Target, a bacterial RNase III domain-containing protein: MAEQELAWTGDAVLGLFARQHVLARLGRIDTPAFLELTSNGFLSCMGRPTRIEAEIGLVYNREGLAAAFSYIEARLLPTWRTQQSRRARQRSAR

Starting nanobody, numbered sequentially along the chain: EVQLVESGGGLVQPGGSLRLSCAASGRTSSINLMGWFRQAPGQEREFVALIFLKRGFTDYSDSAKGRFTISRDNAKNTVYLQMNSLKPEDTGVYFCAAYVYLGTYYTYWGQGTQVTVSS

Modelled complex:
Amino acid sequence: MAEQELAWTGDAVLGLFARQHVLARLGRIDTPAFLELTSNGFLSCMGRPTRIEAEIGLVYNREGLAAAFSYIEARLLPTWRTQQSRRARQRSAR
Amino acid sequence: EVQLVESGGGLVQPGGSLRLSCAASGRTSSINLMGWFRQAPGQEREFVALIFLKRGFTDYSDSAKGRFTISRDNAKNTVYLQMNSLKPEDTGVYFCAAYVYLGTYYTYWGQGTQVTVSS
């Protein structure tokens, strides 16, 4: 399967995860928070965005949706939390 | 509720091998994947390896690839990390993690096992 085709599927899985994550944490729809989680800027912290999305798509194809969500939790979410904490401190320090 | 117990850490010379074990108990049927992370003093905890419990797909950090092997025994609810060709830079506390998704995600951690690689 070509990387771009896997990333096509992986983008959808990441998008679903991000939307559910935002609803669970904020109790509401929040488009800015969703966009941060799915942005190329965020993904670039871990590698090429297309490759990251392709890995998610591969996990989804091999292991199913729940496992893909657990994969995102294990590999992506800790980096996102670290970035949010740094940005919050920088804004408060002004 | 998932409990994780690591074992197998110790002191080893450079080039040596160790095998870590992580036994899971409690509501283990909900676990989607398990993995190993490590932490050296003054450093952030870093990913080492993971394994998906249903079909056995594995993933490794760049530093682990080619030297470490994660495997599982589903009958014993245990995962293993075989560490070969150990280097002083592999020194740290190794933590087992279990990941569950049940409408939301849960992460469970063991208490860690010390691995020391030195002459």

All structures and outcomes described here were computed, and none has been checked by experiment.

## Variant 1: N32I+L50Y

N32I+L50Y was predicted to diminish binding relative to the starting nanobody, which remained the working design. In CDR1, Asn32 had rested against the target's Ala66 and Ala67 and hydrogen-bonded to Ser70, while Leu50 in CDR2 lay against target Tyr71 and Arg75. The variant could not be placed reliably. Isoleucine cannot make that hydrogen bond and tyrosine needs more room than leucine, so either mutation could have been responsible.

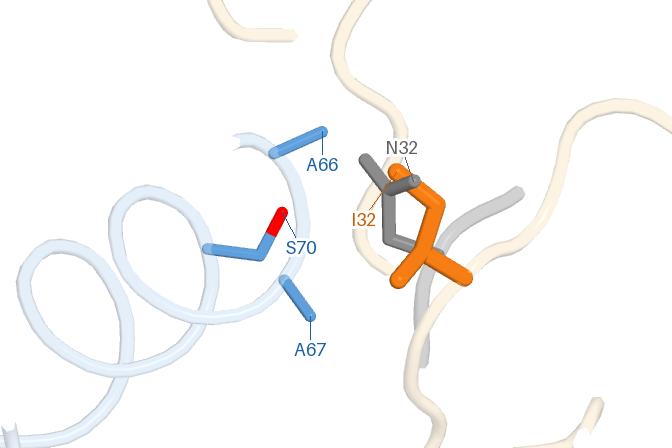
N32I beside Ala66, Ala67 and Ser70, with the old side chain in gray, the new one in orange and target residues in blue. Dashes in these pictures mark polar contacts in a single prediction; only those that persist from model to model count as bonds in the text.

## Variant 2: R55S

With R55S, predicted affinity fell. Arg55 in CDR2 had reached the backbone of target Arg62 with a hydrogen bond, leaned on Glu63 and bonded to it through its own main chain. The serine variant had no dependable pose. In this background, the long, positive side chain may have helped hold the loop beside the glutamate.

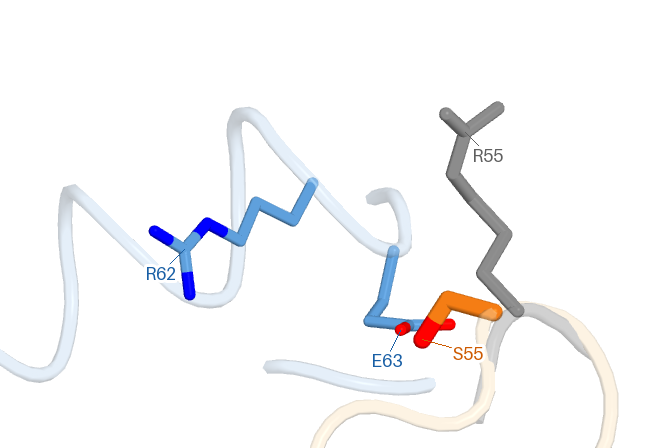
R55S near target Arg62 and Glu63, with the variant laid onto the earlier design's pose.

## Variant 3: Y101F+Y105G

Y101F+Y105G scored below the working design. Both tyrosines belonged to CDR3: Tyr101 hydrogen-bonded to target Gln20 and touched Ala66 and Phe69, and Tyr105 hydrogen-bonded to target His21 amid Phe17, Glu73 and Leu77. The mutations removed one hydroxyl and one whole side chain, and the pose became uncertain. Glycine was the more drastic change, but its effect was not isolated.

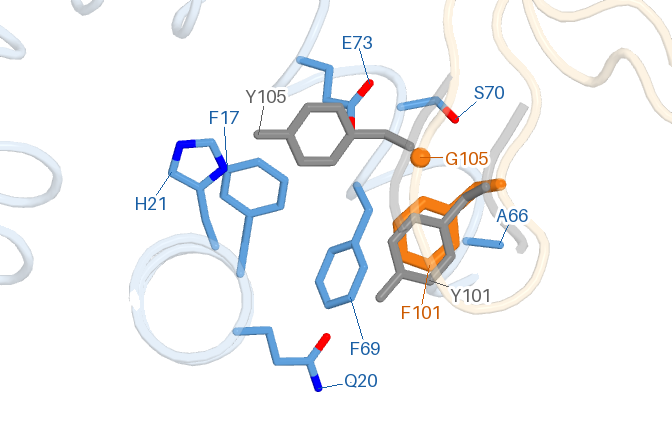
Y101F+Y105G with target Phe17, Gln20, His21, Ala66, Phe69 and Glu73.

## Variant 4: L50W

L50W made the nanobody less likely to bind, by the model. Leucine had fitted against the target's Tyr71 and Arg75, whereas tryptophan gave no convincing arrangement. Together with the earlier tyrosine, this suggested that the space suits a medium aliphatic side chain better than a large ring.

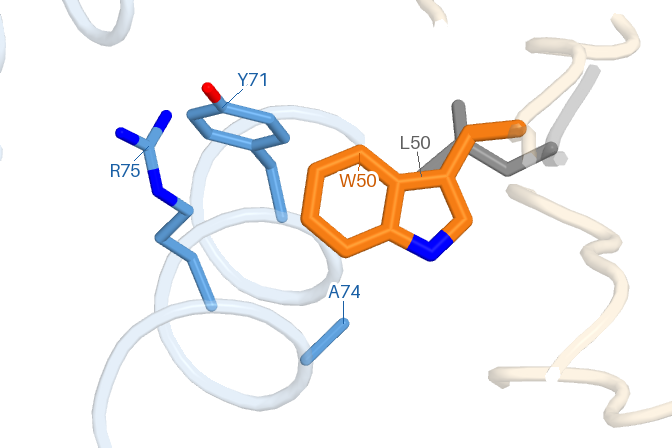
L50W next to target Tyr71, Ala74 and Arg75.

## Variant 5: T107I

Predicted affinity dropped with T107I. The hydroxyl of Thr107 in CDR3 had hydrogen-bonded to target Glu73, and isoleucine keeps the branched shape without that group. No reliable complex emerged, so the bond may have mattered with CDR3 arranged as it then was.

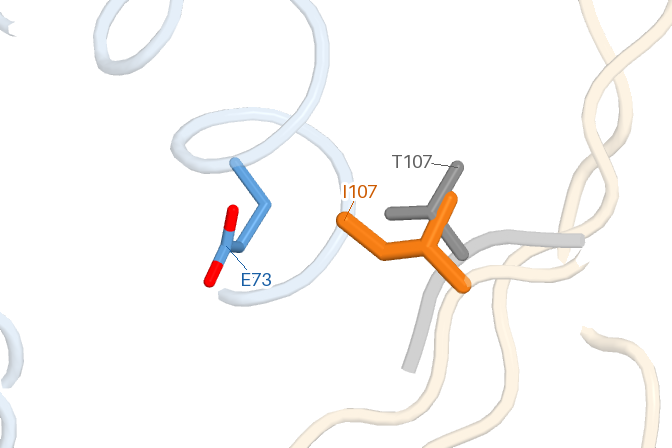
T107I beside target Glu73.

## Variant 6: L33Y+T107Y

L33Y+T107Y was predicted to weaken binding. Leu33 in CDR1 had sat against target Ser70 and Tyr71, and Thr107 had supplied the hydrogen bond to Glu73. With tyrosines at both positions, the model could not settle on a placement. Crowding against the target helix was a plausible cause, at either site.

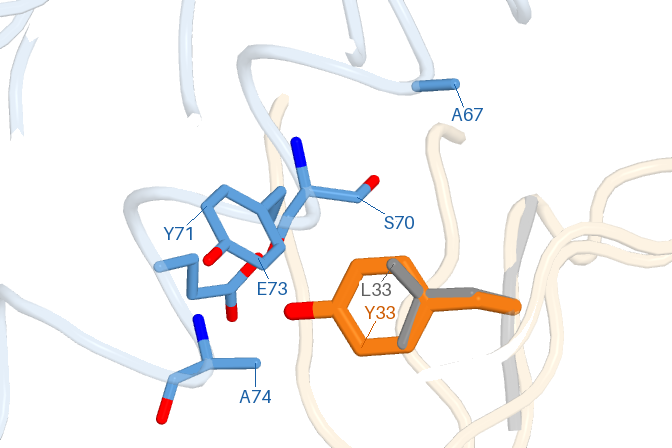
L33Y near target Ser70, Tyr71 and Ala74, with the variant laid onto the earlier design's pose.

## Variant 7: N32S+Y101A

The pair N32S+Y101A also scored below the working design, and its pose was unreliable. Serine is polar but shorter than Asn32, and may not have reached target Ser70. Alanine removed the ring with which Tyr101 had covered target Ala66 and Phe69, along with the hydroxyl that met Gln20. The two losses could not be separated.

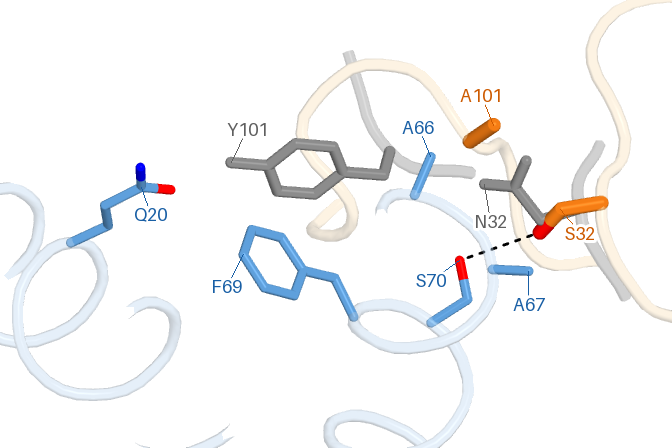
N32S+Y101A with target Gln20, Ala66, Ala67, Phe69 and Ser70.

## Variant 8: G56V+Y105S

By the model, G56V+Y105S was less likely to bind. Gly56 in CDR2 had only grazed target Glu63, but valine restricts the backbone and could have strained the loop. Serine was probably too small to replace Tyr105 against target Phe17, His21, Glu73 and Leu77. There was no trustworthy pose in which to check either idea.

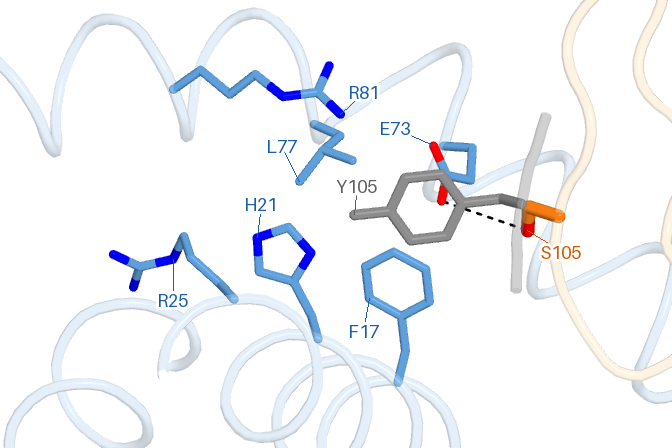
Y105S with target Phe17, His21, Glu73 and Leu77.

## Variant 9: Y105M

Y105M was predicted to boost binding and became the working design. Methionine gave up the tyrosine's contacts with target Phe17, His21 and Leu77, kept Glu73, and settled against Phe69 and Ser70. Elsewhere, the nanobody's framework Phe37 gained contact with target Ala74, and Thr107 lost its hydrogen bond to Glu73.

Since this was a single mutation, the gain belonged to it. A flexible, nonpolar side chain apparently suited the helix surface around Phe69 well enough to outweigh the lost hydrogen bonds.

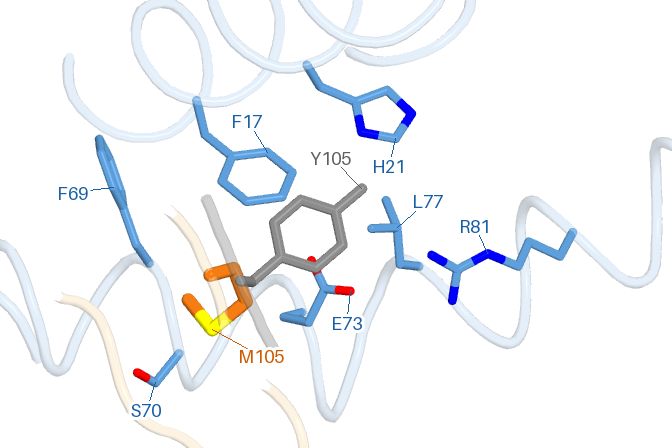
Y105M with target Phe17, His21, Phe69, Ser70, Glu73 and Leu77.

## Variant 10: F52W+M105S

F52W+M105S scored far below the new working design. Phe52 in CDR2 had been surrounded by target Val59, Glu63, Ala67 and Tyr71, while Met105 covered Phe69, Ser70 and Glu73. The variant lacked a credible pose. Tryptophan may have overfilled the first site, serine may have left the second bare, or both.

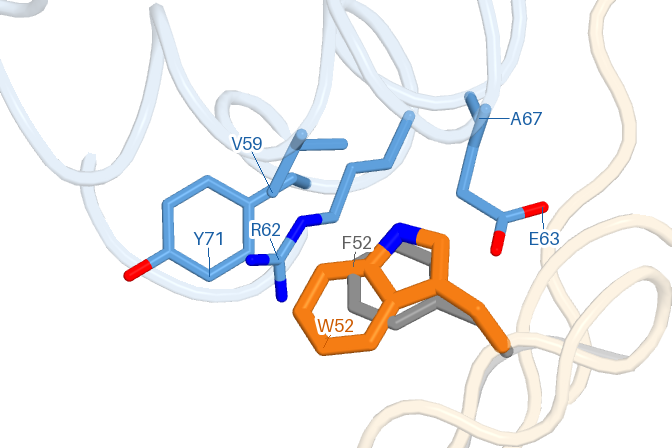
F52W among target Val59, Glu63, Ala67 and Tyr71.

## Variant 11: Y101W+T107S

Predicted affinity fell with Y101W+T107S. Trp101 still lay against target Ala66 and Phe69, but merely touched Gln20 where tyrosine had hydrogen-bonded to it. Thr107 had only brushed target Glu73, and serine made no lasting contact. The nanobody's Arg55 regained a main-chain hydrogen bond to Glu63 without rescuing the variant. The lost bond to Gln20 was one possible explanation.

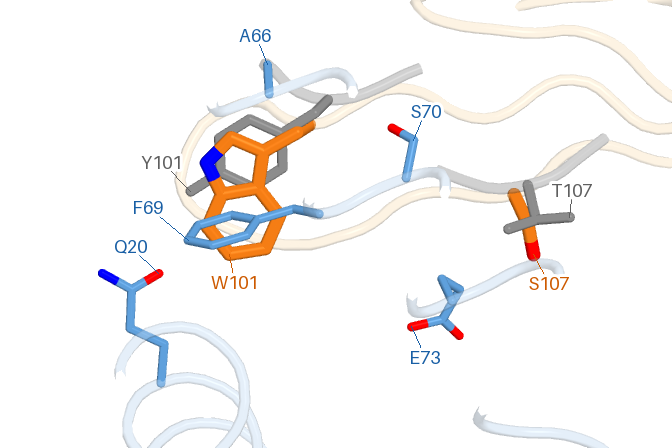
Y101W+T107S with target Gln20, Ala66, Phe69 and Glu73.

## Variant 12: N32F+R55G+M105L

N32F+R55G+M105L was far less likely to bind, by the model, and could not be positioned with confidence. Phenylalanine put a bulky ring where Asn32 had hydrogen-bonded to target Ser70, and glycine removed the side chain resting on Glu63. Leucine kept position 105 nonpolar but brought a branched shape to the surface at target Phe69. No single mutation could be blamed.

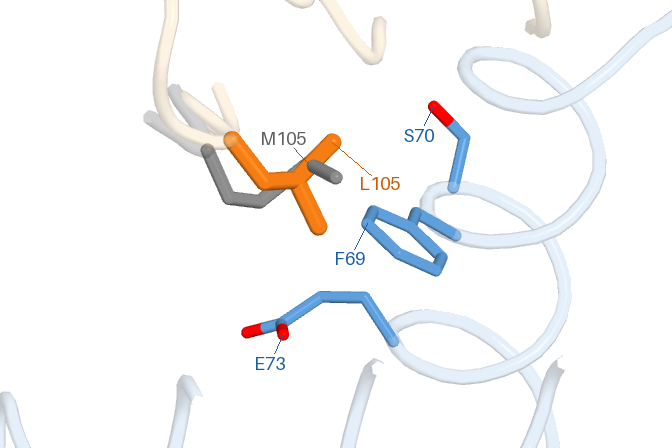
M105L near target Phe69, Ser70 and Glu73, with the variant laid onto the earlier design's pose.

## Variant 13: N32D+F52L

Predicted affinity rose with N32D+F52L, and both mutations were carried forward. Aspartate, nearly the same shape as asparagine, kept the hydrogen bond to target Ser70 and the contacts with Ala66 and Ala67, and fitted more closely against Ser70. Leu52 retained target Val59 and Glu63 but let go of Ala67 and Tyr71.

The nanobody's Phe57 then traded target Arg62 for Val59 and Tyr71, and Leu33 reached Ala74. The smaller leucine may have let its neighbors settle, although the aspartate could equally have supplied the gain.

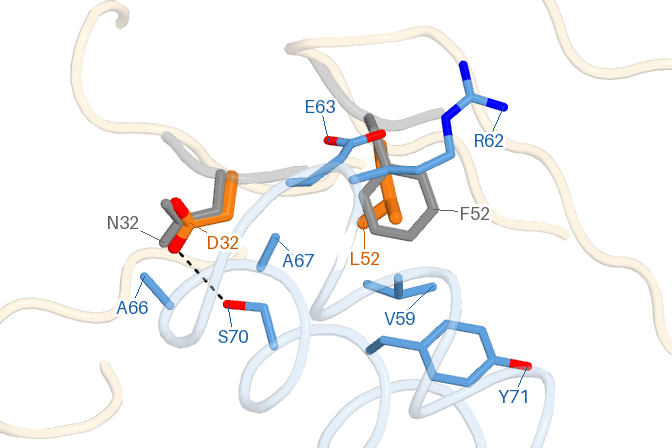
F52L+N32D with target Val59, Glu63, Ala66, Ala67, Ser70 and Tyr71.

## Variant 14: L33I+D59Y

L33I+D59Y was predicted to diminish binding sharply. Leu33 had spanned target Ser70, Tyr71 and Ala74, and Asp59 in CDR2 had formed a salt bridge with Arg75 and a hydrogen bond with Tyr71. No dependable pose remained. Losing the charge pair seemed the likelier cause, but isoleucine branches closer to the backbone than leucine and may also have fitted poorly.

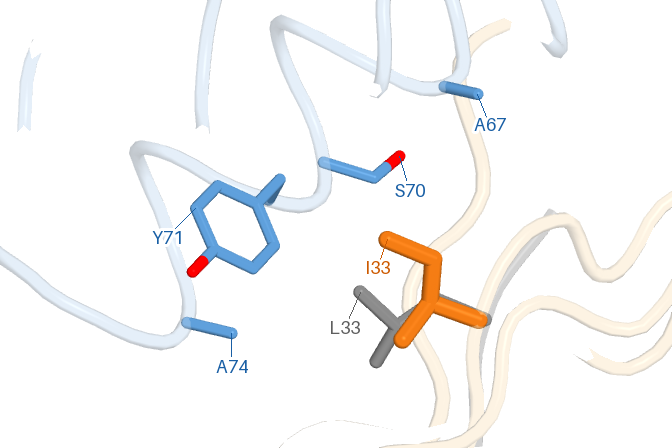
L33I beside target Ala67, Ser70, Tyr71 and Ala74.

## Variant 15: L53S+R55S+T107I

L53S+R55S+T107I scored above the working design and replaced it. Ser55 lost the arginine's bond to the backbone of target Arg62, but hydrogen-bonded to Glu63 through both side chain and main chain. Ile107 lay against target Glu73, where threonine no longer had a steady contact. Position 53 only skimmed Glu63 before and after, and the nanobody's Phe57 lost target Val59 and Tyr71.

R55S and T107I had each lowered predicted affinity when made alone in the starting nanobody. By now Thr107 had no hydrogen bond left to lose, and CDR2 had changed around position 55. Context probably explained the reversal, though none of the three could be credited individually.

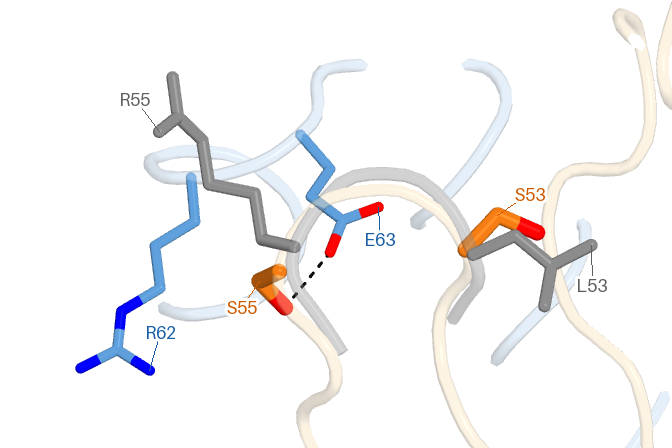
R55S+L53S near target Arg62 and Glu63.

## Variant 16: D32Y+S55N+Y99V

With D32Y+S55N+Y99V, predicted affinity fell steeply and the placement became uncertain. Tyrosine was much larger than the Asp32 tucked against target Ala66, Ala67 and Ser70. Asparagine altered the reach of the group bonding to Glu63, and valine removed the ring that Tyr99 in CDR3 had laid over target Glu73 and Ala74. Any of these could have contributed.

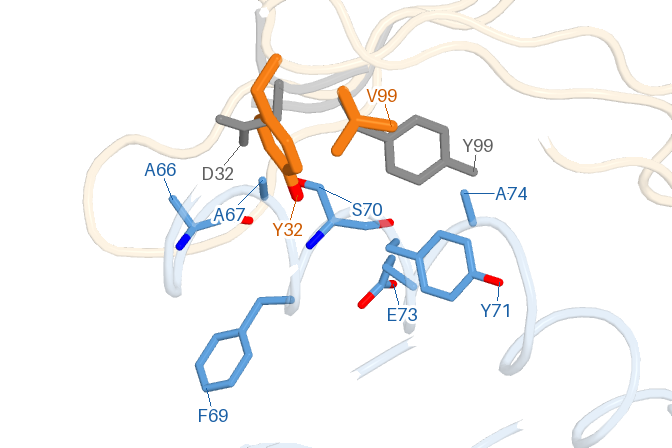
D32Y+Y99V near target Ala66, Ala67, Ser70, Glu73 and Ala74, with the variant laid onto the earlier design's pose.

## Variant 17: Y106K

Y106K left predicted affinity essentially unchanged and was not kept. Neither tyrosine nor lysine at this CDR3 position made a persistent contact with the target, which probably explained why so large a chemical change mattered so little.

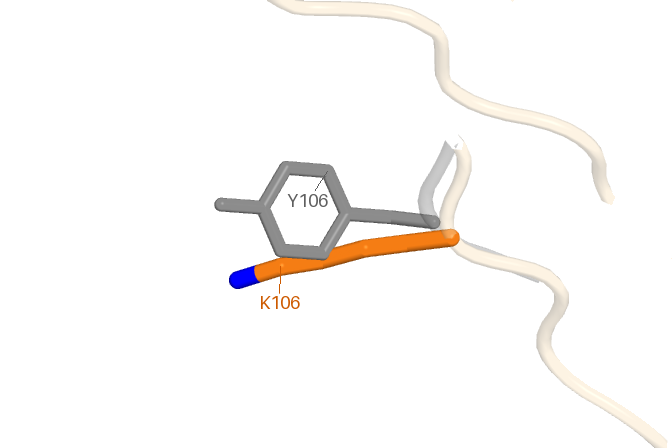
Y106K, with no target residue close enough to be drawn.

## Variant 18: Y99I+Y101F

Y99I+Y101F scored far below the working design. Ile99 kept target Ala74 but exchanged Glu73 for Ser70. Phe101 touched target Ala66 and Phe69 just as tyrosine had, and the earlier hydrogen bond to Gln20 was already absent. These modest shifts did not fully explain so large a drop, although the loss of the ring at position 99 was a reasonable suspect.

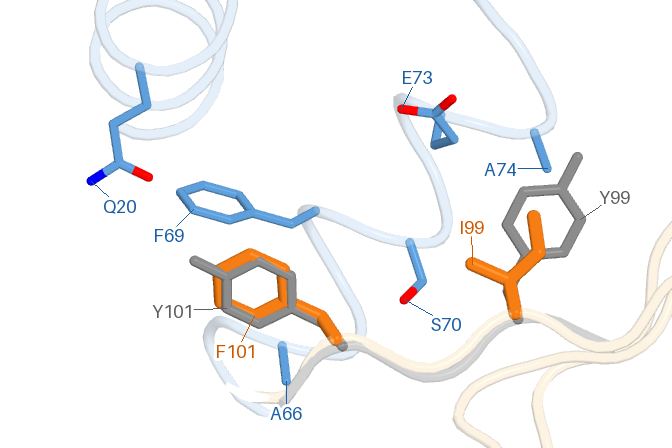
Y101F+Y99I with target Gln20, Ala66, Phe69, Ser70, Glu73 and Ala74.

## Variant 19: V100I+Y106K

V100I+Y106K was about as likely to bind as the working design, by the model, and was not adopted. Isoleucine, like valine, made only glancing contact with target Ser70, and Lys106 again had no steady partner. Both CDR3 side chains appeared peripheral to the interface.

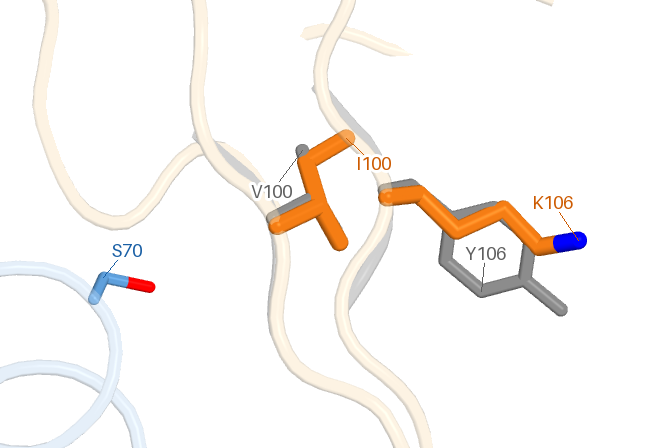
V100I+Y106K with target Ser70.

## The final design

The best design was variant 15, carrying N32D+F52L+L53S+R55S+Y105M+T107I. It scored far above the starting nanobody, and its interface was predicted with confidence.

Final sequence: EVQLVESGGGLVQPGGSLRLSCAASGRTSSIDLMGWFRQAPGQEREFVALILSKSGFTDYSDSAKGRFTISRDNAKNTVYLQMNSLKPEDTGVYFCAAYVYLGTMYIYWGQGTQVTVSS

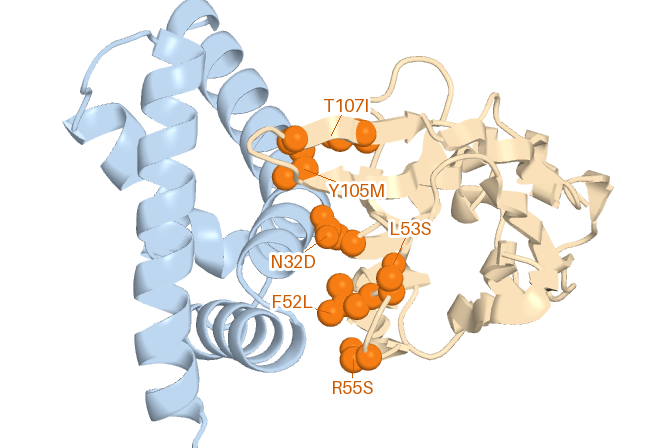
The whole final complex, with the target in pale blue, the nanobody in pale orange and the side chains that differ from the start as orange spheres.

## What the predictions favor

The predictions favor a binder that follows the target's helical surface from Val59 to Arg75, with polar partners for Glu63, Ser70 and Arg75. On the nanobody, that means a compact hydrogen-bonding residue such as aspartate at 32 for Ser70, and an aspartate at 59 for Arg75 and Tyr71. Target Glu63 is held by the main chain of Lys54 and Ser55 and by the serine hydroxyl.

Between these anchors, medium nonpolar side chains are preferred: leucines at 33 and 50 around target Tyr71, leucine at 52 by Val59, methionine at 105 against Phe69, and isoleucine at 107 beside Glu73. Tyr99 and Tyr101 are best retained to cover target Glu73, Ala74, Ala66 and Phe69, with framework Phe37 and Phe47 adding contact at Ala74 and Arg75. Positions 100 and 106 appear more tolerant.

The predictions argue against large rings at 32, 33 and 50, tryptophan at 52, very small residues at 105, and removal of the charge at 59, though most of that evidence came from combined mutations. Ser55 and Ile107 were favored only in the company of other changes, so a mutation rejected in one background can be worth retesting in another.